The starting design is a 124-residue nanobody that rests all three CDR loops and part of its framework against strands and loops of a RING-type domain-containing protein from Gammaproteobacteria.

Target: MRSLASYIRAIHALPSPVSISDEQREERRYREGGSEIHSREAIYRFDNGVRLRQHCERDLLPHEQACEECWIGYEVLDAAGQDIRPCHKHFSNACQERFWLRMHA

Starting nanobody: EVQVVESGGGLVQPGGSLRLSCAASGFSFSSELVNVAWYRQAPGNQHERVAIIYDDGIADYRDSVKGRFTISRDNAKNTGYLQMNSLKSEDTAVYYCATKILIRTRPPRPRSYWGQGTQVTVSS

The two are predicted to dock like this:
């Protein structure tokens, strides 16, 4: 079974059996409540035809915490005949993503 | 409709303790990806995040409150807590609870819901 983690590793330029063949990216900044929000959406196409959406969103308030809150979402848009598990995944900081990738190595 | 209500603020002497509560309604901590955070603002200062507890139960703290404050959550009660011990005059501020919830838009994205704040005053 081809793991979603393999595609996410390729996005982070880590060793992976799949390679990115195309990327379309959009970034926005807007205000919500008293915070400025930075939002990024990227659509990746891989060398096996898979398409994956990544969405990242964070507020820009100063903080001292070791793991910055950042809402990270992945969704398989086109599996291209692959059996990808899971087909979507969300994290609420980069440390959660890093840990999850390590557990699915 | 999502609502967030803080309680537990008040006047306390230095070295004292308070427990803040953050009661949420209109969604479920058990069934949604939810982070609970406490912010504070003193007059003339920017908002600062004091503590956060993530959906997986991991907590993180501002350096100035580590060892004195403990954030927790009770998913069955839809409630977050901030236990504040060894309070100092510099902890005087309005404390706000924010719940951030992943909502199912296209794509899914987080949305923050804030309470109106509860005053904490540490008076020597």
């Amino acid at each position: 079974m081809r793991s979603l983690a393999s595609y996410i590793r390729a996005i982070h330029a880590l060793p992976s059996p799949v390679s990115i063949s195309d990327e379309q990216r959009e970034e926005r900044r807007y205000r919500e409540g008293g915070s400025e929000i930075h939002s990024r959406e990227a659509i990746y196409r891989f060398d096996n035809g898979v398409r994956l959406r990544q969405h990242c969103e964070r507020d820009l308030l100063p903080h001292e915490q070791a793991c910055e809150e950042c809402w990270i979402g992945y969704e398989v848009l086109d599996a291209a005949g692959q059996d990808i598990r899971p087909c979507h995944k969300h994290f609420s900081n980069a440390c959660q993503e890093r840990f999850w990738l390590r557990m699915h190595a | 409709e999502v609502q967030v209500v803080e309680s537990g603020g008040g006047l306390v002497q230095p070295g004292g303790s308070l427990r803040l509560s953050c009661a949420a309604s209109g969604f479920s901590f058990s069934s949604e990806l939810v982070n609970v955070a406490w912010y504070r603002q003193a007059p003339g200062n920017q908002h600062e995040r004091v503590a956060i507890i993530y959906d997986d139960g991991i907590a993180d703290y501002r350096d100035s409150v580590k060892g004195r404050f403990t954030i927790s959550r009770d998913n069955a009660k839809n409630t977050g807590y901030l236990q504040m011990n060894s309070l100092k005059s510099e902890d005087t501020a309005v404390y706000y609870c924010a719940t951030k919830i992943l909502i199912r838009t296209r794509p899914p994205r987080p949305r923050s819901y804030w309470g109106q704040g509860t005053q904490v005053t540490v008076s020597s």

Numbering is sequential along each chain, with no antibody scheme. The nanobody's L33, N35, K100, L102 and P110 gather around target W71, while its R49 and K100 form salt bridges with target E69. CDR2 reaches target S92, N93 and Q96. All structures and binding effects here come from computed models of the complex, not from measurements.

## Mutant 1: position 109

R to Q at position 109 is predicted to improve binding. This CDR3 residue gives up a salt bridge to target E57 and a hydrogen bond to target Y30, and now only grazes target R28. Elsewhere, binder Y39 and S112 gain hydrogen bonds to target D59 and E32, respectively, which may outweigh the losses. The mutant becomes the current lead.

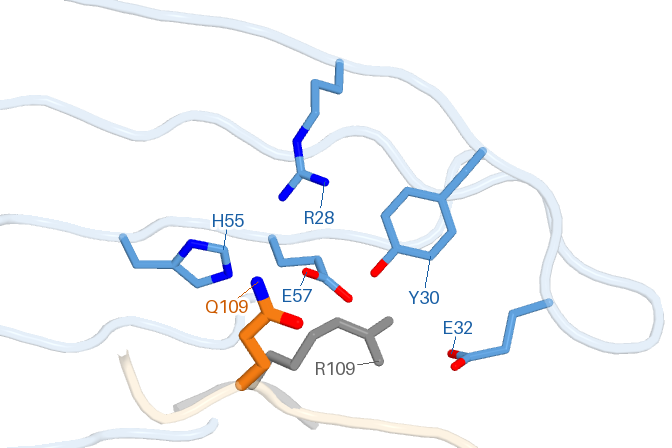
R to Q at position 109, with the old side chain gray, the new one orange, and target residues including R28, Y30 and E57 blue. The close-ups each come from a single predicted structure, whose polar contacts are dashed; only those that persist from model to model count as bonds in the text.

## Mutant 2: positions 54, 101 and 109

With Y to W at position 54, I to F at position 101 and Q to R at position 109, computed binding goes down. Arginine recovers its bonds to target Y30 and E57, but binder Y39 loses its bond to target D59. Tryptophan lacks tyrosine's hydrogen bond to the target's C67 backbone, and position 101 stays peripheral. The current lead stands.

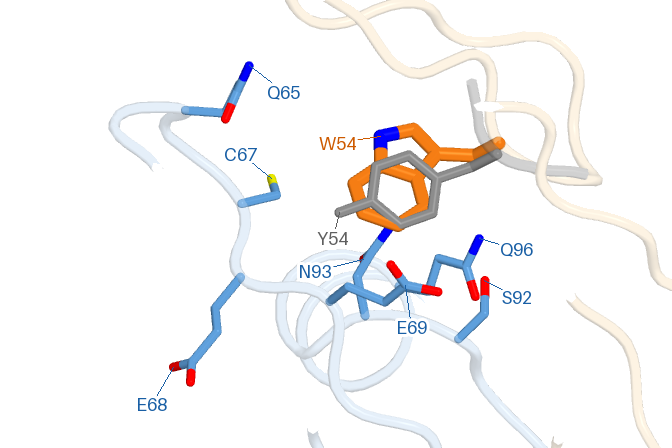
Y to W at position 54, near target C67, E69 and N93.

## Mutant 3: positions 33, 111 and 112

L to N at position 33, R to Y at position 111 and S to N at position 112 are predicted to impair binding severely. No reliable complex emerges. In the current lead, the leucine covers target W71 and H90 while the arginine and serine bond to target E32, so either patch could be suffering.

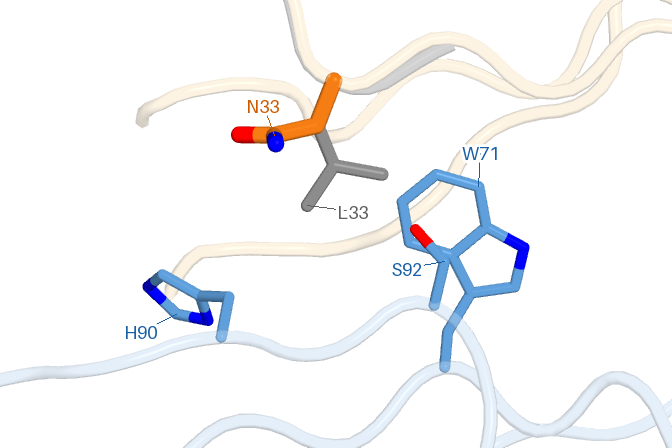
L to N at position 33, beside target W71 and H90.

## Mutant 4: positions 33 and 55

L to Y at position 33 with D to N at position 55 is inferior by the score. Both keep their partners, and tyrosine adds a hydrogen bond to the target's H90 backbone. Binder D56 gains a bond to target Q96, while binder N35 loses one to target E69. These contacts do not clearly explain the decline.

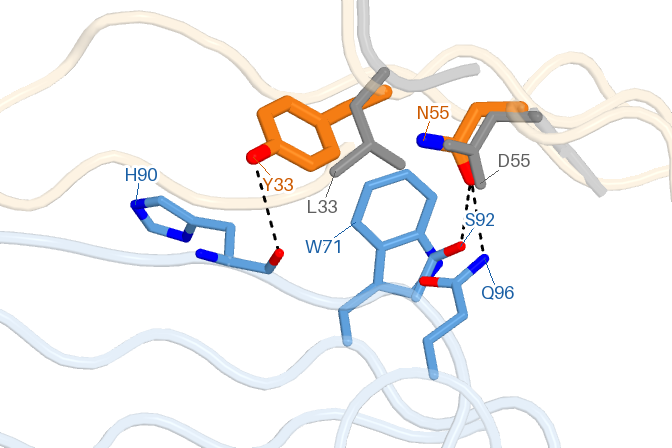
L to Y at position 33 and D to N at position 55, with target W71, H90, S92 and Q96.

## Mutant 5: position 56

D to K at position 56 makes the nanobody much less likely to bind, by the model. The aspartate only brushes target Q96, yet reversing its charge leaves no dependable pose. So light a contact cannot account for the drop.

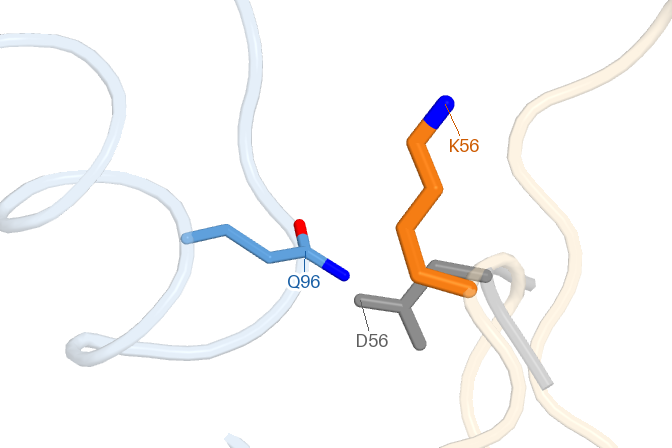
D to K at position 56, near target Q96.

## Mutant 6: positions 52, 54 and 110

Computed binding falls sharply with I to Q at position 52, Y to T at position 54 and P to H at position 110. The mutant's placement is uncertain. The original residues together pack against target E69, N93, E57 and W71, and the polar replacements may fit that surface poorly.

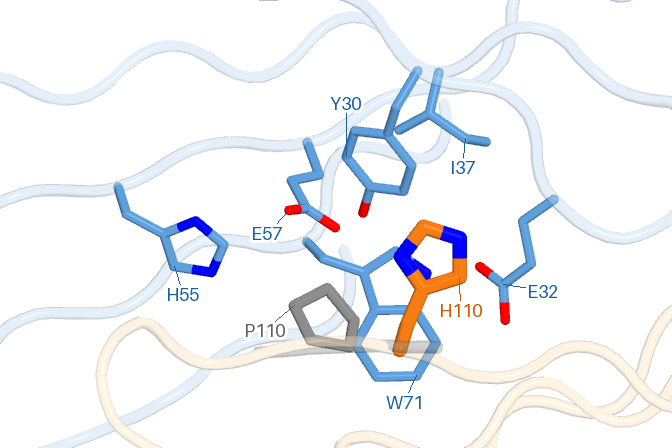
P to H at position 110, near target H55, E57 and W71.

## Mutant 7: positions 54 and 102

The mutant with Y to W at position 54 and L to T at position 102 is predicted to bind far worse. Tyrosine's bond to the target's C67 backbone and leucine's packing against target H90 are both at stake, but without a trustworthy structure the cause is unclear.

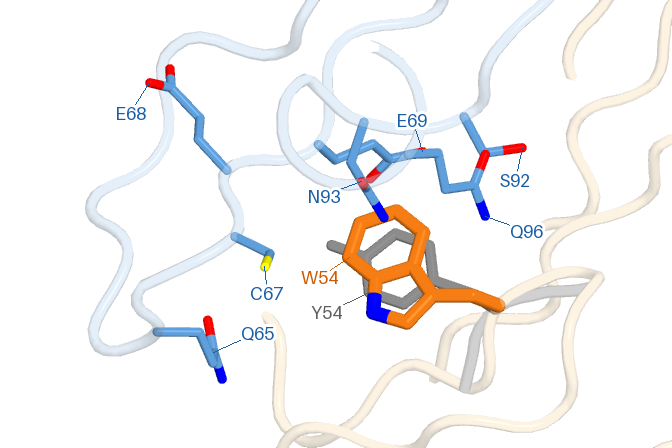
Y to W at position 54, with target C67, E69 and N93.

## Mutant 8: positions 33, 100 and 105

L to G at position 33, K to R at position 100 and T to I at position 105 are together far inferior by the score, with no settled pose. Glycine removes a side chain lying against target W71 and H90. Bulkier arginine may also disturb the lysine's site, which in the current lead includes a salt bridge to target E57. The threonine has no steady partner to lose.

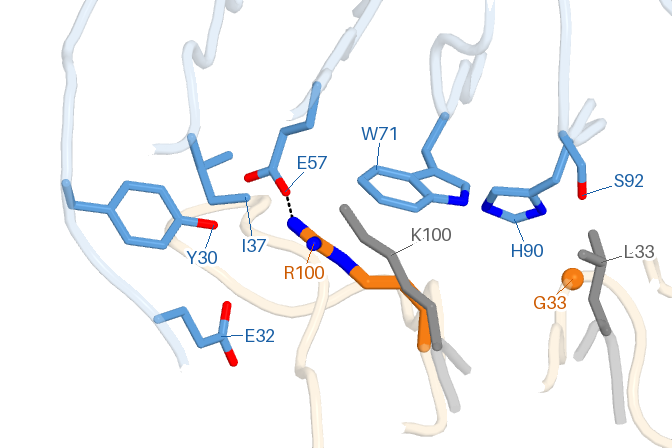
K to R at position 100 and L to G at position 33, near target E57, W71 and H90.

## Mutant 9: positions 33, 60 and 100

L to G at position 33, D to E at position 60 and K to R at position 100 are predicted to impair binding greatly. The aspartate normally touches target Q65 and A66, but the new contacts cannot be resolved. The substitutions shared with mutant 8 are plausible causes, though neither is isolated.

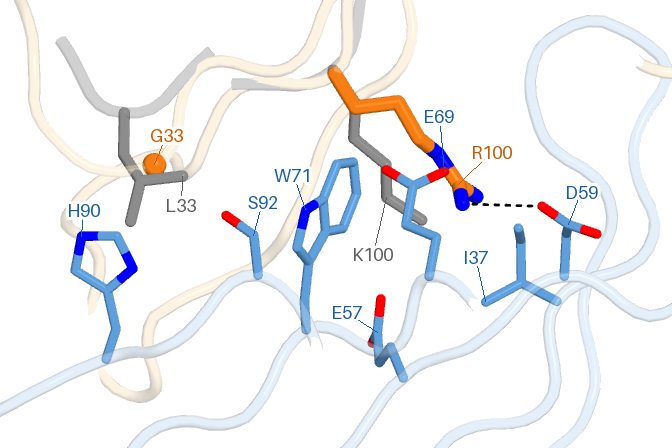
K to R at position 100 and L to G at position 33, with target E57, E69 and W71.

## Mutant 10: positions 33 and 110

With L to G at position 33 and P to F at position 110, computed binding drops steeply. The model finds no convincing arrangement. Both original residues touch target W71, so removing one side chain and enlarging the other may spoil the fit around its ring.

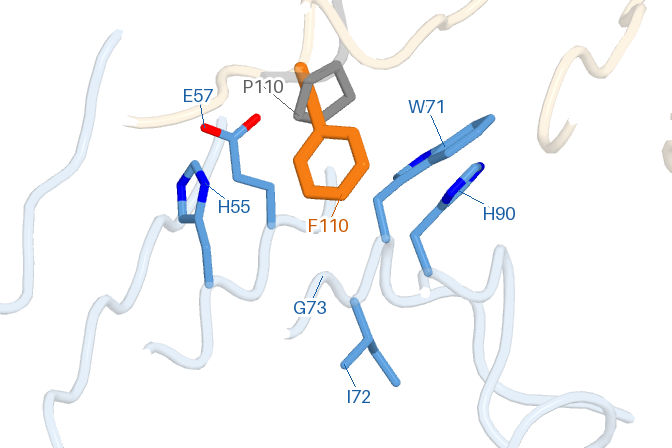
P to F at position 110, beside target H55, E57 and W71.

## Mutant 11: positions 35 and 54

N to W at position 35 and Y to W at position 54 are predicted to improve binding. Binder W35 keeps a hydrogen bond to target E69 and adds packing against it, while W54 lies against target S92 and N93. Binder L33 leaves target W71 and H90, its neighbour V34 settles onto target W71 and S92, and binder D56 bonds to target Q96.

Tryptophan offers a broad ring and a hydrogen bond donor, which may suit the glutamate. Since W54 also appears in two inferior mutants, its value probably depends on its company. Both substitutions enter the current lead.

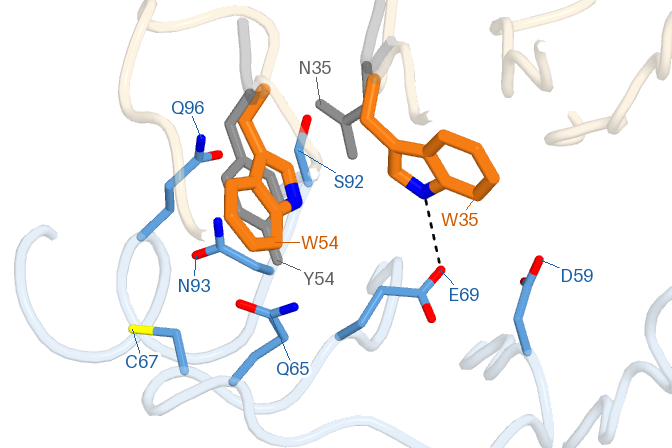
Y to W at position 54 and N to W at position 35, near target E69, S92 and N93.

## Mutant 12: positions 101, 102 and 106

Computed binding goes up with I to R at position 101, L to T at position 102 and R to T at position 106. Binder T102 preserves packing against target W71 and H90 and adds a hydrogen bond to W71. The other two positions have no consistent target contact before or after, though their contribution cannot be excluded. The contrast with mutant 7, which also carries W54 and T102, suggests that context matters. All three substitutions are carried forward.

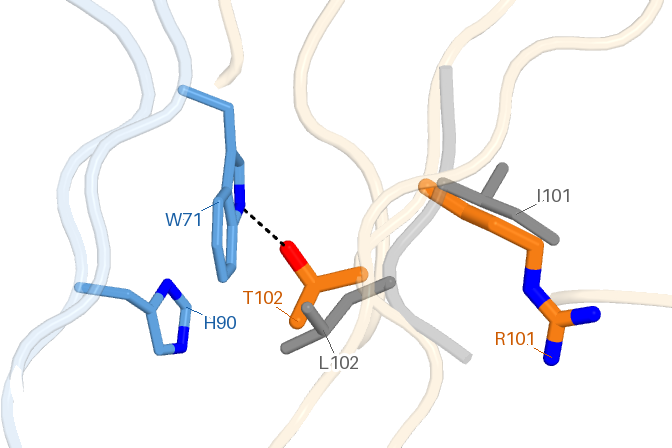
L to T at position 102 and I to R at position 101, with target W71 and H90.

## Mutant 13: positions 54 and 110

W to Y at position 54 with P to F at position 110 is predicted to bind far worse, and its pose is unreliable. The tryptophan covers target E69, S92 and N93, while the proline nestles against target H55, E57 and W71. A larger, less constrained residue may not fit in the proline's place.

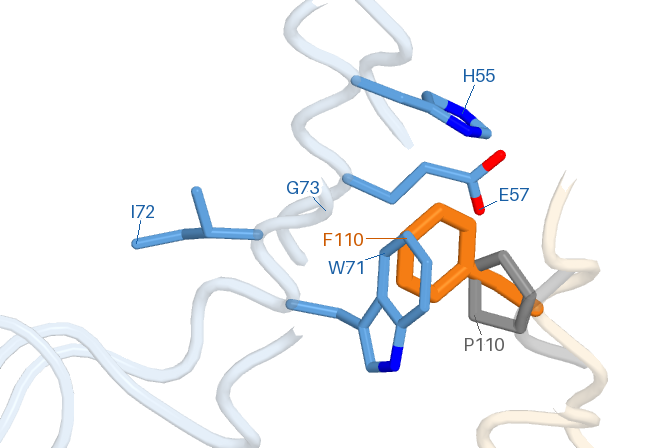
P to F at position 110, laid onto the earlier design's pose near target H55, E57 and W71.

## Mutant 14: position 60

D to E at position 60 leaves computed binding about the same. The longer acid retains its contacts with target Q65 and A66 and adds a hydrogen bond to the target's C67 backbone. Binder R62 loses contact with target E64, perhaps offsetting that gain. The current lead keeps aspartate.

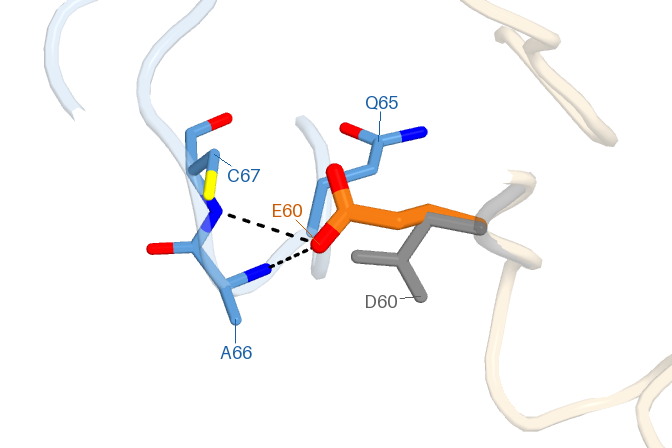
D to E at position 60, beside target Q65, A66 and C67.

## Mutant 15: position 100

K to N at position 100 makes binding far less likely, by the model, and no credible complex remains. In the current lead, the lysine forms a salt bridge with target E69. Asparagine is shorter and neutral, so this lone substitution suggests that charge, reach or both matter here.

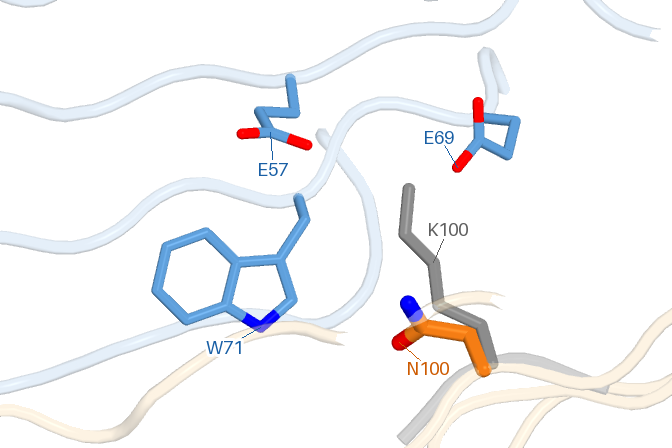
K to N at position 100, laid onto the earlier design's pose near target E57, E69 and W71.

## Mutant 16: positions 102 and 107

T to D at position 102 with P to Y at position 107 is far inferior by the score, leaving the interface undefined. Aspartate would put a negative charge where threonine meets target W71, on an already acidic face. The proline only skims target R53 and E75, but may help shape CDR3.

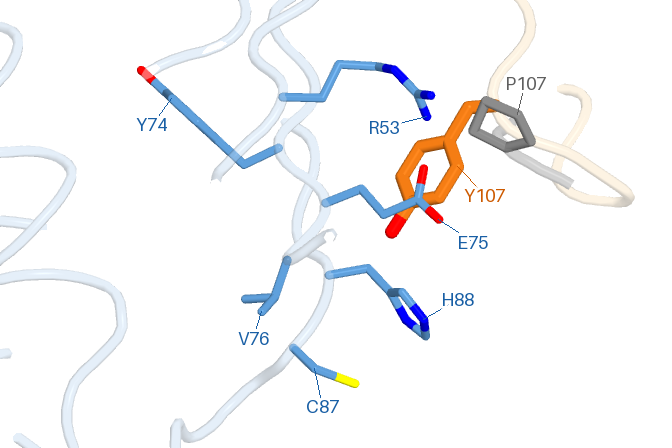
P to Y at position 107, laid onto the earlier design's pose near target R53 and E75.

## Mutant 17: positions 54, 55 and 60

W to N at position 54, D to L at position 55 and D to H at position 60 send computed binding far down. The nanobody cannot be placed with confidence. Asparagine lacks tryptophan's broad surface, leucine's side chain cannot hydrogen-bond to target S92 and Q96, and histidine may disturb the bond to target A66. Any of these could contribute.

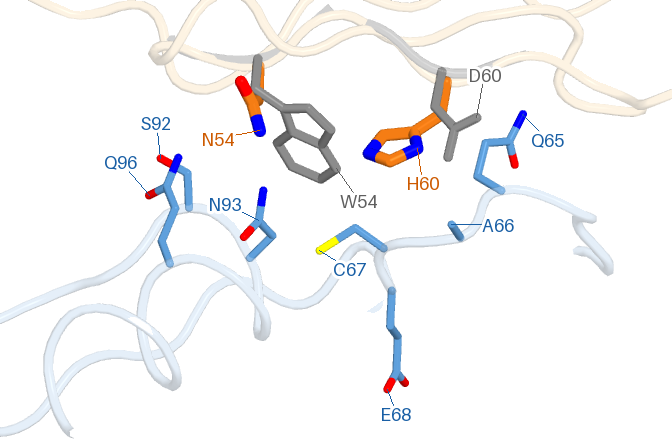
W to N at position 54 and D to H at position 60, laid onto the earlier design's pose near target Q65, A66, S92 and N93.

## What this target wants

The best design is mutant 12, which is predicted to bind far better than the start and has a confidently modelled interface. It differs from the start at W35, W54, R101, T102, T106 and Q109.

Final nanobody: EVQVVESGGGLVQPGGSLRLSCAASGFSFSSELVWVAWYRQAPGNQHERVAIIWDDGIADYRDSVKGRFTISRDNAKNTGYLQMNSLKSEDTAVYYCATKRTIRTTPPQPRSYWGQGTQVTVSS

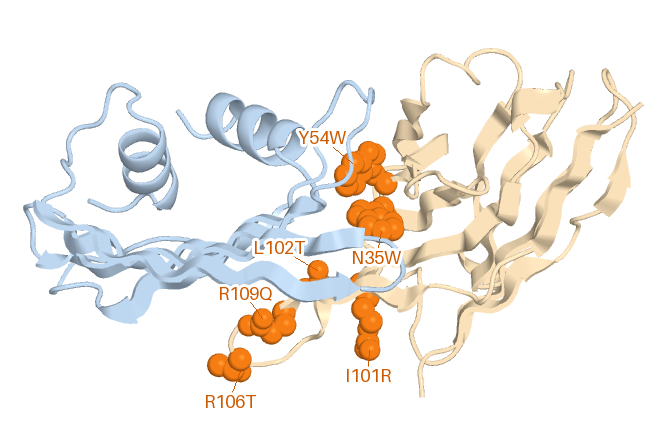
The final complex, with the target pale blue, the binder pale orange and side chains that differ from the start as orange spheres.

The predictions favor a binder built around target E69 and W71. The glutamate is best served by a long, positive lysine at binder position 100 and the tryptophan pair at 35 and 54. Around target W71, the favored side chains are compact: binder V34, P110 and T102, the last also supplying a hydrogen bond.

Polar contacts complete the interface. Binder D55, D56 and D60 hydrogen-bond to the target around S92, Q96 and A66. The framework joins in, with Y39 and R49 engaging target D59, and W114 meeting target E32 alongside CDR3's S112.

The clearest substitutions to avoid in the binder, each tried alone, are asparagine at 100 and lysine at 56. Replacing L33 or putting a larger ring at 110 also goes with worse predicted binding, though only combinations were tried. Extra contacts are no guarantee: glutamate at 60 adds a hydrogen bond without a computed gain, and the predictions prefer glutamine at 109 to a salt-bridged arginine.